The site on this acyl carrier protein from Actinomycetes posed a problem of mixed chemistry. Aliphatic and aromatic side chains on its helices lay beside acidic residues and exposed loop backbone, so a binder had to cover greasy surface while making up for the water it displaced from polar groups. The binder was a 122-residue nanobody (VHH). All structures and binding effects described here were computed, and however plausible they seem, none was measured.

Target sequence: MRSCAGEDESLDHGGDILDTSFVDLGYDSIALLEAAAFIKREYEVALNDDDIDVQETPQVFLDKVNGVLVRQAAL

Starting nanobody: QVQLQESGGGLVQAGGSLRLSCAASGSVGIILFGGWYRQAPGKEREFVATITVGGRTAYADSVKGRFTISRDNAKNTVYLQMNSLKPEDTAVYYCAVLILLAGRSLSLAHYWGQGTQVTVSS

Structure prediction before any mutation:
Amino acid sequence: MRSCAGEDESLDHGGDILDTSFVDLGYDSIALLEAAAFIKREYEVALNDDDIDVQETPQVFLDKVNGVLVRQAAL
Amino acid sequence: QVQLQESGGGLVQAGGSLRLSCAASGSVGIILFGGWYRQAPGKEREFVATITVGGRTAYADSVKGRFTISRDNAKNTVYLQMNSLKPEDTAVYYCAVLILLAGRSLSLAHYWGQGTQVTVSS
Repeated sequence: MRSCAGEDESLDHGGDILDTSFVDLGYDSIALLEAAAFIKREYEVALNDDDIDVQETPQVFLDKVNGVLVRQAAL
Repeated sequence: QVQLQESGGGLVQAGGSLRLSCAASGSVGIILFGGWYRQAPGKEREFVATITVGGRTAYADSVKGRFTISRDNAKNTVYLQMNSLKPEDTAVYYCAVLILLAGRSLSLAHYWGQGTQVTVSS
């Protein structure tokens, strides 16, 4: 077998800097709320507006949304 | 998989214009957030402009009135129109996007471009 052991965090290899908060990337709470509303409306995701926090990173936001999607698929 | 392709940089005289493009290809559903950031030698990376899926924009004070961010959802591309360029605008410009990936289940991912040099001569 040629492949290395484990998953090398291969979901996306963009080299993204995941430690930068939305606020430091130049987004405000309204921007995040608009994006959340878009996801909820267009993809019928049960995303809670209380989960939106500009002090968090895009990675944290991604994890929250993907967590909701996994739960929703299990129902 | 998503790839970002930045283009439009180069050398321009002061007062000139450039248009940067950041095109996302691959498993792209839609760009939720797009942004441009820049880093001059010896300085920290700074925010330049952002745009949301709903078209909400924000700009750094240093570029307001001169730079315009826009997007084309059909092409999954974010643009930065830079007018009235000054030597102080010389930097490497980076595109960053938060993308809702195309696929069976929704997934979000964040990507940075490799950077494109903009040099404004006096």

Residues are numbered sequentially along each chain, not by an antibody scheme. In the starting model, the nanobody's CDR1 lay against target Phe22, Tyr27 and Phe38, while CDR2 and nearby framework residues met the target stretch from Leu25 to Glu34. CDR3 covered a hydrophobic surface that included target Leu18, Tyr43, Phe61 and Val65. Every swap was made in the nanobody, and each candidate was built from the best design so far and compared with it.

The first candidate, Gly34Trp in CDR1, was predicted to diminish binding. The glycine's backbone had formed a hydrogen bond with target Tyr27, and with tryptophan there the nanobody could not be placed reliably on the target. A large indole probably had no room where the main chain came so close to the tyrosine. Gly34 stayed.

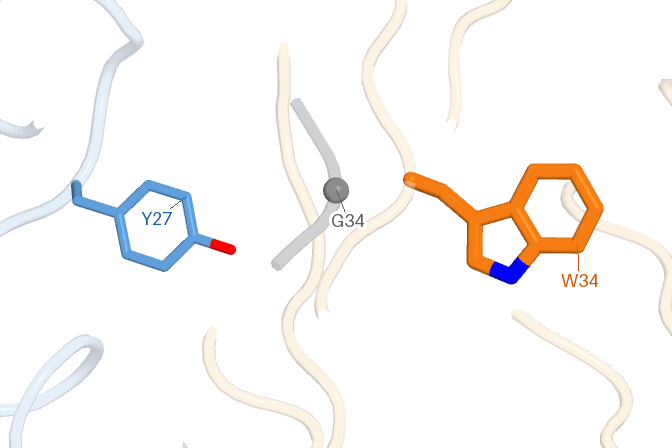
Gly34Trp is shown near target Tyr27, with the old side chain in gray, the new one in orange and target residues in blue. Here and below, any dashes link polar atoms that lie close in one sampled model; a bond that most other predictions lack is treated as absent in the text.

Leu108Met and Ala109His, made together in CDR3, left predicted binding about the same. Methionine covered target Phe61, Leu62 and Val65 as leucine had, and added a backbone hydrogen bond to target Asn66. Histidine, like alanine, only grazed target Leu62. The pose shifted, bringing binder Ile30 against target Tyr43 and binder Val53 against target Ala35, but costing contacts such as the hydrogen bond from binder Tyr37 to the backbone of target Leu25. Gains and losses may have cancelled, and neither swap was kept.

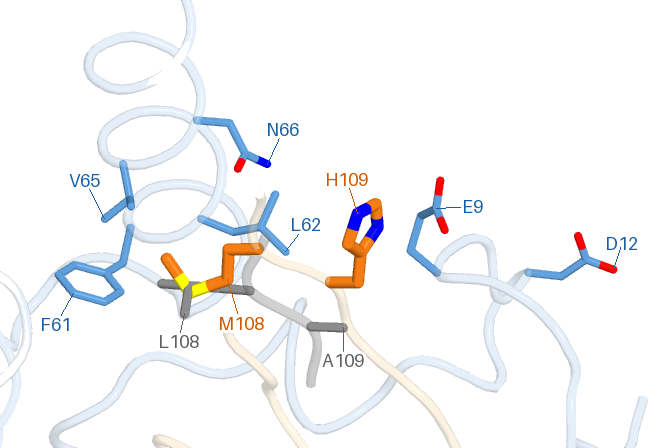
Leu108Met and Ala109His are shown with target residues including Phe61, Leu62, Val65 and Asn66.

With Arg56Ala in CDR2, the nanobody was predicted to bind far more weakly. Arginine had made a salt bridge with target Asp28 while lying along target Ile30, Ala31 and Glu34. Alanine could supply neither the charge nor the reach, which may explain why no convincing complex emerged. The arginine was retained.

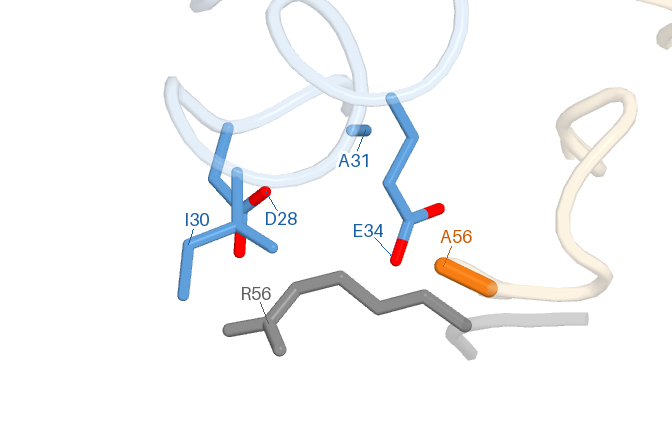
Arg56Ala is shown with target Asp28, Ile30, Ala31 and Glu34.

His110Phe in CDR3 was predicted to boost binding. Both rings rested on target Leu18 and Pro58, so the partners did not change. These nonpolar side chains offered nothing to the nitrogens of histidine, and a hydrocarbon ring was probably cheaper to bury against them. Although binder Arg56 lost its contact with target Ala31, this candidate became the best design so far.

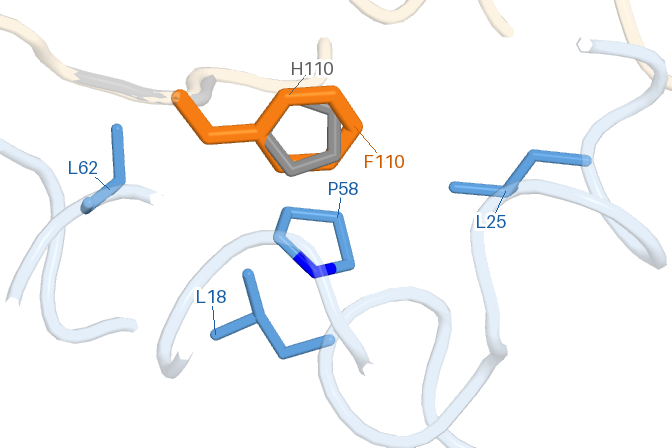
His110Phe is shown with target Leu18, Leu25, Pro58 and Leu62, with the old binder laid onto the new pose.

The predicted effect of Thr50Gly in CDR2 was strongly negative. Threonine had hydrogen-bonded to the backbone of target Gly26 and fitted against that residue and target Tyr27. Without its side chain, the model gave no dependable binding arrangement. The swap probably left a gap and deprived the target backbone of a polar partner, and it was discarded.

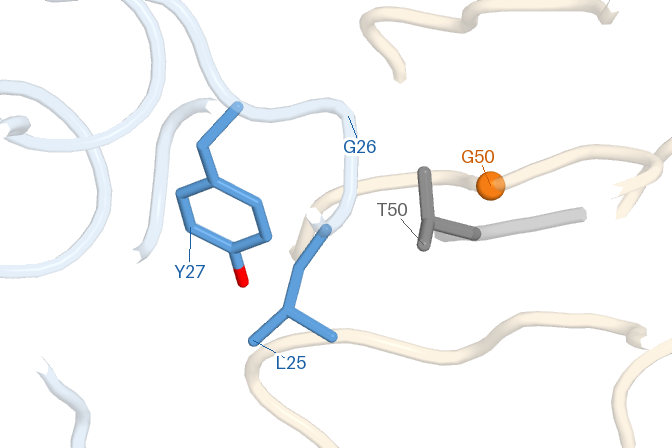
Thr50Gly is shown with target Leu25, Gly26 and Tyr27.

Leu106Arg in CDR3 scored above the best design so far in predicted binding. Arginine lay against target Tyr43 just as leucine had, and elsewhere framework Arg45 of the binder came into contact with target Ile17. An arginine can rest its long chain on an aromatic ring while keeping its charged tip in water, which may have suited this acidic target. The contacts alone did not settle the cause of the gain. The swap was carried forward.

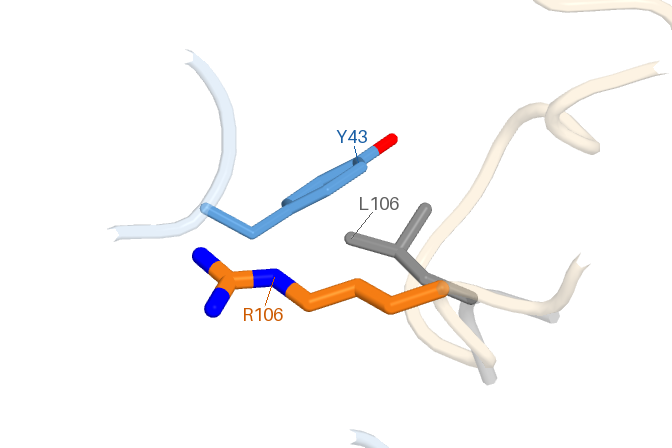
Leu106Arg is shown beside target Tyr43.

The next candidate combined Gly35Lys in CDR1 with Leu100Pro in CDR3 and was predicted to diminish binding sharply. Gly35 had only brushed target Tyr27, whereas Leu100 had sat against target Phe38 and Tyr43. The variant had no trustworthy pose. Lysine may have crowded a tight spot, and proline may have bent CDR3 while removing hydrophobic cover, but the two effects could not be separated. Both swaps were dropped.

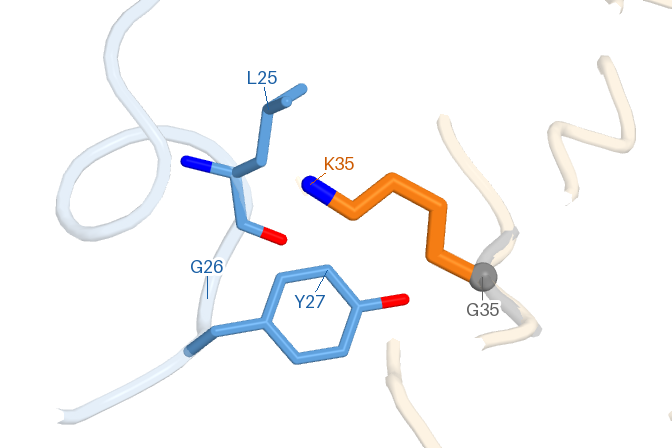
Gly35Lys is shown near target Leu25, Gly26 and Tyr27, with the variant laid onto the earlier design's pose.

Ile30Thr and Phe33Leu, both in CDR1, gave a nanobody predicted to bind more tightly. Threonine kept isoleucine's contact with target Phe38. Leucine still met target Phe22, Tyr27 and Ala31, but did not reach target Leu32 and Ala35 as phenylalanine had. Binder Leu32 took over the contact with target Ala35, and binder Arg56 gained a salt bridge with target Glu34. The smaller side chains may have let the neighboring loops settle more comfortably, though neither swap could be credited alone. Both were kept in the new best design so far.

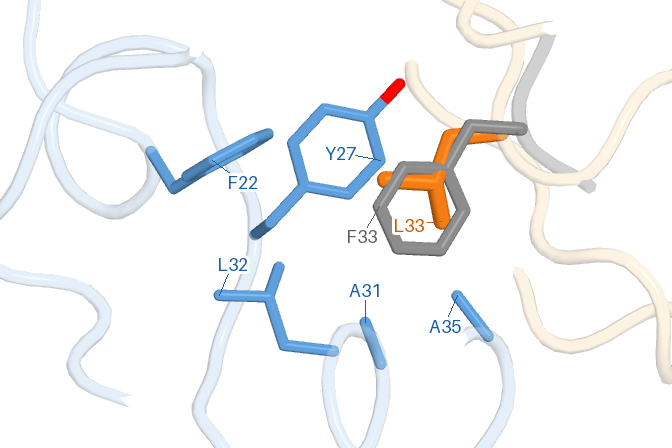
Phe33Leu is shown with target Phe22, Tyr27, Ala31, Leu32 and Ala35.

Leu100Phe with Ala109Pro, both in CDR3, scored far below that design in predicted binding. Leu100 had by then been nestled among target Phe38, Ile39, Glu42 and Tyr43, and phenylalanine reached only Tyr43. Proline lost alanine's faint contact with target Leu62. The pose moved, separating binder Leu33 from target Ala31, binder Leu108 from target Leu62 and binder Trp112 from target Ile17. A flat ring fitting poorly in the leucine's place, a backbone constrained by proline, or both could have been responsible. The pair was set aside.

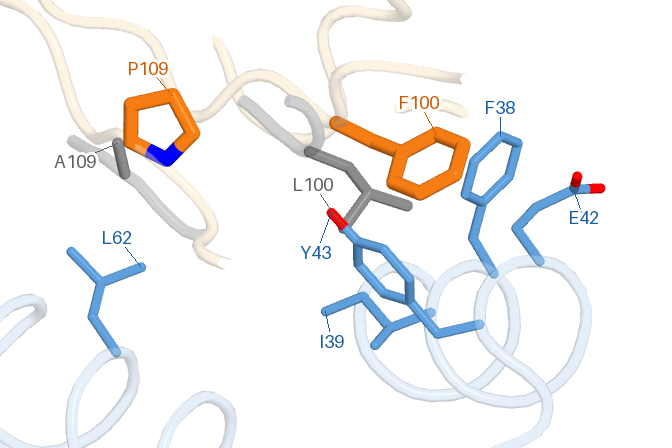
Leu100Phe and Ala109Pro are shown with target Phe38, Ile39, Glu42, Tyr43 and Leu62.

Gly35Pro, a lone swap in CDR1, was predicted to diminish binding greatly. Proline pressed on target Tyr27 more fully than glycine had, and binder Phe110 gained contact with target Leu62. However, the hydrogen bonds from binder Gly34 to target Tyr27 and from binder Thr50 to target Gly26 disappeared, as did the contact between binder Leu33 and target Phe22. Added bulk at position 35 seemed to disturb the fit of the residues around it, so the glycine remained.

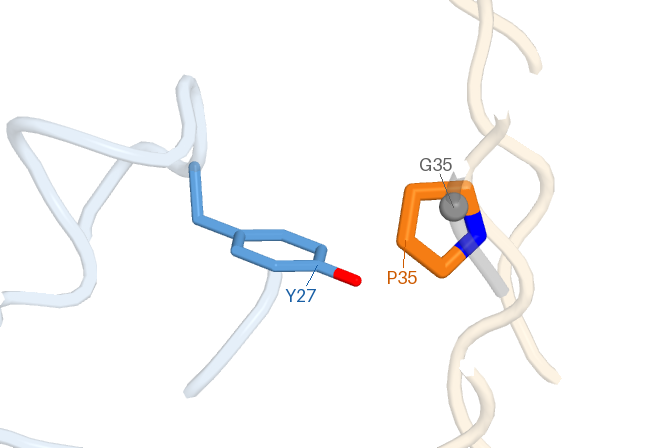
Gly35Pro is shown beside target Tyr27.

For Arg56Lys in CDR2 together with Leu108Met in CDR3, the predicted effect was large and negative. Lysine kept the salt bridge to target Asp28 and the contact with target Ile30, but lost the bridge to target Glu34. Methionine reproduced leucine's contacts with target Ile39, Phe61, Leu62, Val65 and Asn66. Binder Leu98 gained target Leu62, while binder Leu32 and Leu33 lost target Ala35 and Ala31, respectively, and binder Arg45 lost a hydrogen bond to target Thr20.

Since methionine had been tolerated in an earlier pair, lysine was the likelier cause, although it was not tested alone. Arginine's broad guanidinium group can span neighboring carboxylates more readily than lysine's compact amine. Neither swap was adopted.

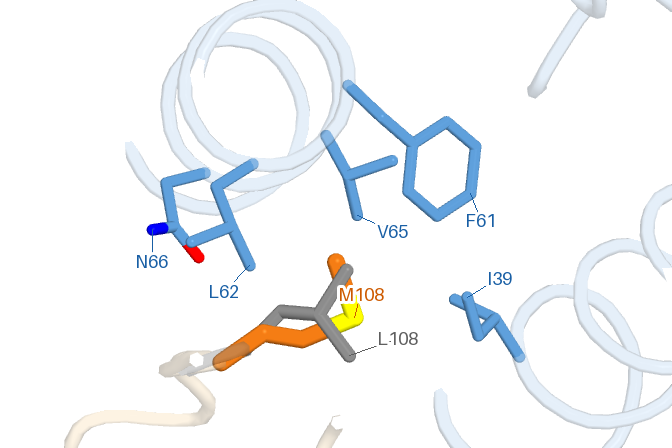
Leu108Met is shown with target Ile39, Phe61, Leu62, Val65 and Asn66.

A candidate carrying Gly35Asp in CDR1 and Gly54Leu in CDR2 was predicted to bind much more weakly. Aspartate lay against target Tyr27 and hydrogen-bonded to it, but the backbone bond from binder Gly34 to that tyrosine was lost. Leucine gave up Gly54's backbone hydrogen bond to target Glu34 and only skimmed that residue and target Arg41. The links from binder Leu33 to target Phe22 and from binder Arg45 to target Thr20 also went. The losses around position 35 echoed those with proline, again suggesting crowding, though the leucine may have contributed to the result. Both glycines stayed.

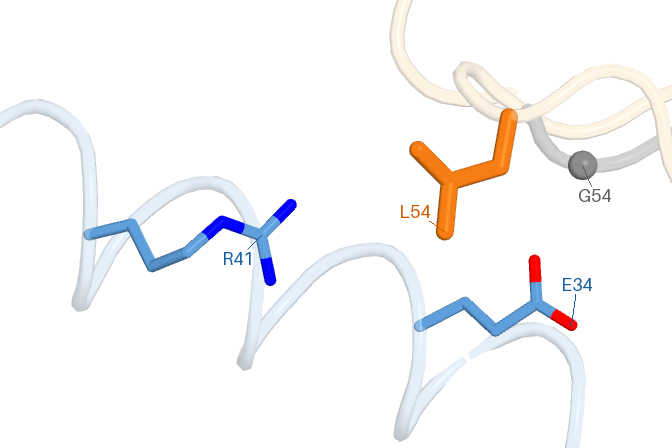
Gly54Leu is shown with target Glu34 and Arg41.

Arg106Phe in CDR3 scored far below the best design so far in predicted binding. In that design's model, arginine lay on target Tyr43 and also formed a salt bridge with target Glu42. Phenylalanine had neither contact and instead met target Tyr27, through packing and a backbone hydrogen bond. The pose shifted, and binder Arg56 lost its bridge to target Glu34. With no charge to pair with Glu42, the ring may have been drawn to another hydrophobic patch at the expense of the wider fit. Arg106 was retained.

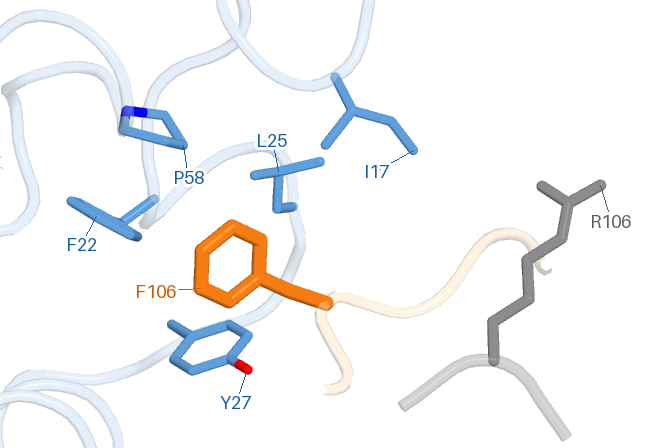
Arg106Phe is shown with target Ile17, Phe22, Leu25, Tyr27 and Pro58, with the old binder laid onto the new pose.

Arg104Ser in CDR3 made no appreciable difference to predicted binding. Neither residue had a lasting contact with the target, which suggested that a positive charge added little without a partner nearby. The swap was not taken up.

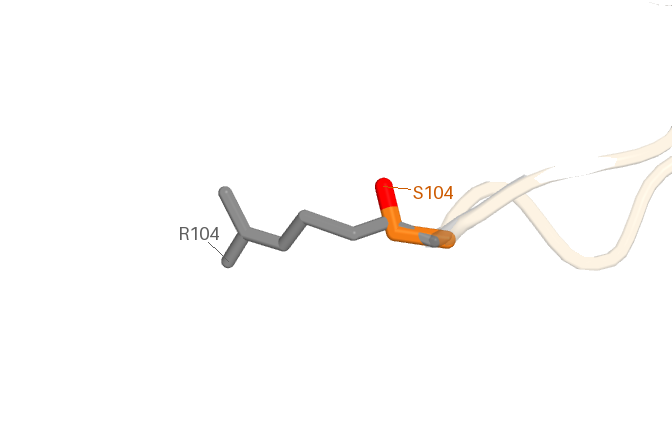
Arg104Ser is shown with no target residue close enough to be drawn.

The predicted effect of Ala109Glu in CDR3 was neutral. Glutamate, like alanine, made only glancing contact with target Leu62. Its side chain probably pointed toward solvent, where even a negative charge could be tolerated near an acidic protein. Alanine stayed.

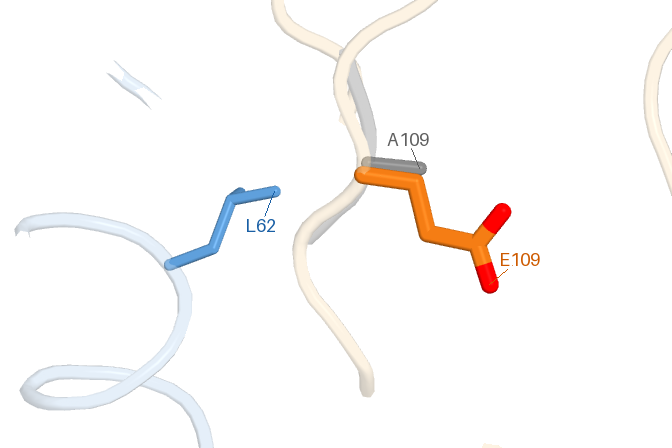
Ala109Glu is shown near target Leu62.

Thr30Gln in CDR1 scored about level with the best design so far in predicted binding. Glutamine rested on target Phe38 as threonine had, while binder Ala96 lost its contact with target Ile17. Isoleucine, threonine and glutamine had all reached Phe38, so this contact seemed undemanding about shape and polarity. Threonine was kept.

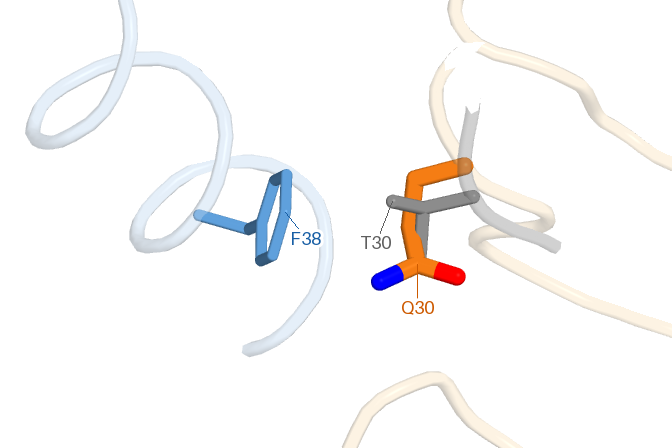
Thr30Gln is shown beside target Phe38.

The best design overall carried Ile30Thr, Phe33Leu, Leu106Arg and His110Phe. It was predicted to bind far more tightly than the starting nanobody, although confidence in its modelled interface was only moderate.

Final nanobody: QVQLQESGGGLVQAGGSLRLSCAASGSVGTILLGGWYRQAPGKEREFVATITVGGRTAYADSVKGRFTISRDNAKNTVYLQMNSLKPEDTAVYYCAVLILLAGRSRSLAFYWGQGTQVTVSS

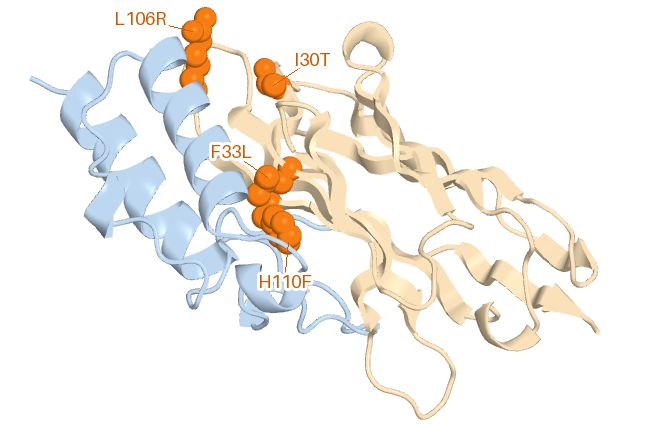
The whole final complex is shown with the target in pale blue, the binder in pale orange and the side chains that differ from the start as orange spheres.

Taken together, the predictions favored well-fitted nonpolar side chains over the target's hydrophobic surface. These were phenylalanine at binder position 110 against target Leu18 and Pro58, leucine at 100 among target Phe38, Ile39 and Tyr43, and leucine at 108 over target Phe61, Leu62 and Val65, where methionine made similar contacts. Leucine at binder position 33, against target Phe22 and Tyr27, was favored in combination with threonine at 30.

At the acidic residues, the predictions favored arginine, with binder position 56 reaching target Asp28 and Glu34 and position 106 reaching target Glu42 while resting on Tyr43. Around target Gly26 and Tyr27, they favored a close approach, with a hydrogen-bonding threonine at binder position 50 and glycines at 34 and 35. Binder Gly54 also supplied a backbone hydrogen bond to target Glu34, though it was never changed alone. Positions 30, 104 and 109 of the binder accepted polar replacements with little predicted effect.

The changes to avoid, on these predictions, were adding bulk at binder positions 34 and 35, removing the side chain of Thr50, shortening Arg56 and putting phenylalanine at 106. Replacing binder Leu100 and introducing proline into CDR3 also fared badly, but only in paired swaps. A new local contact was not enough when it came at the cost of the surrounding hydrogen bonds and packing.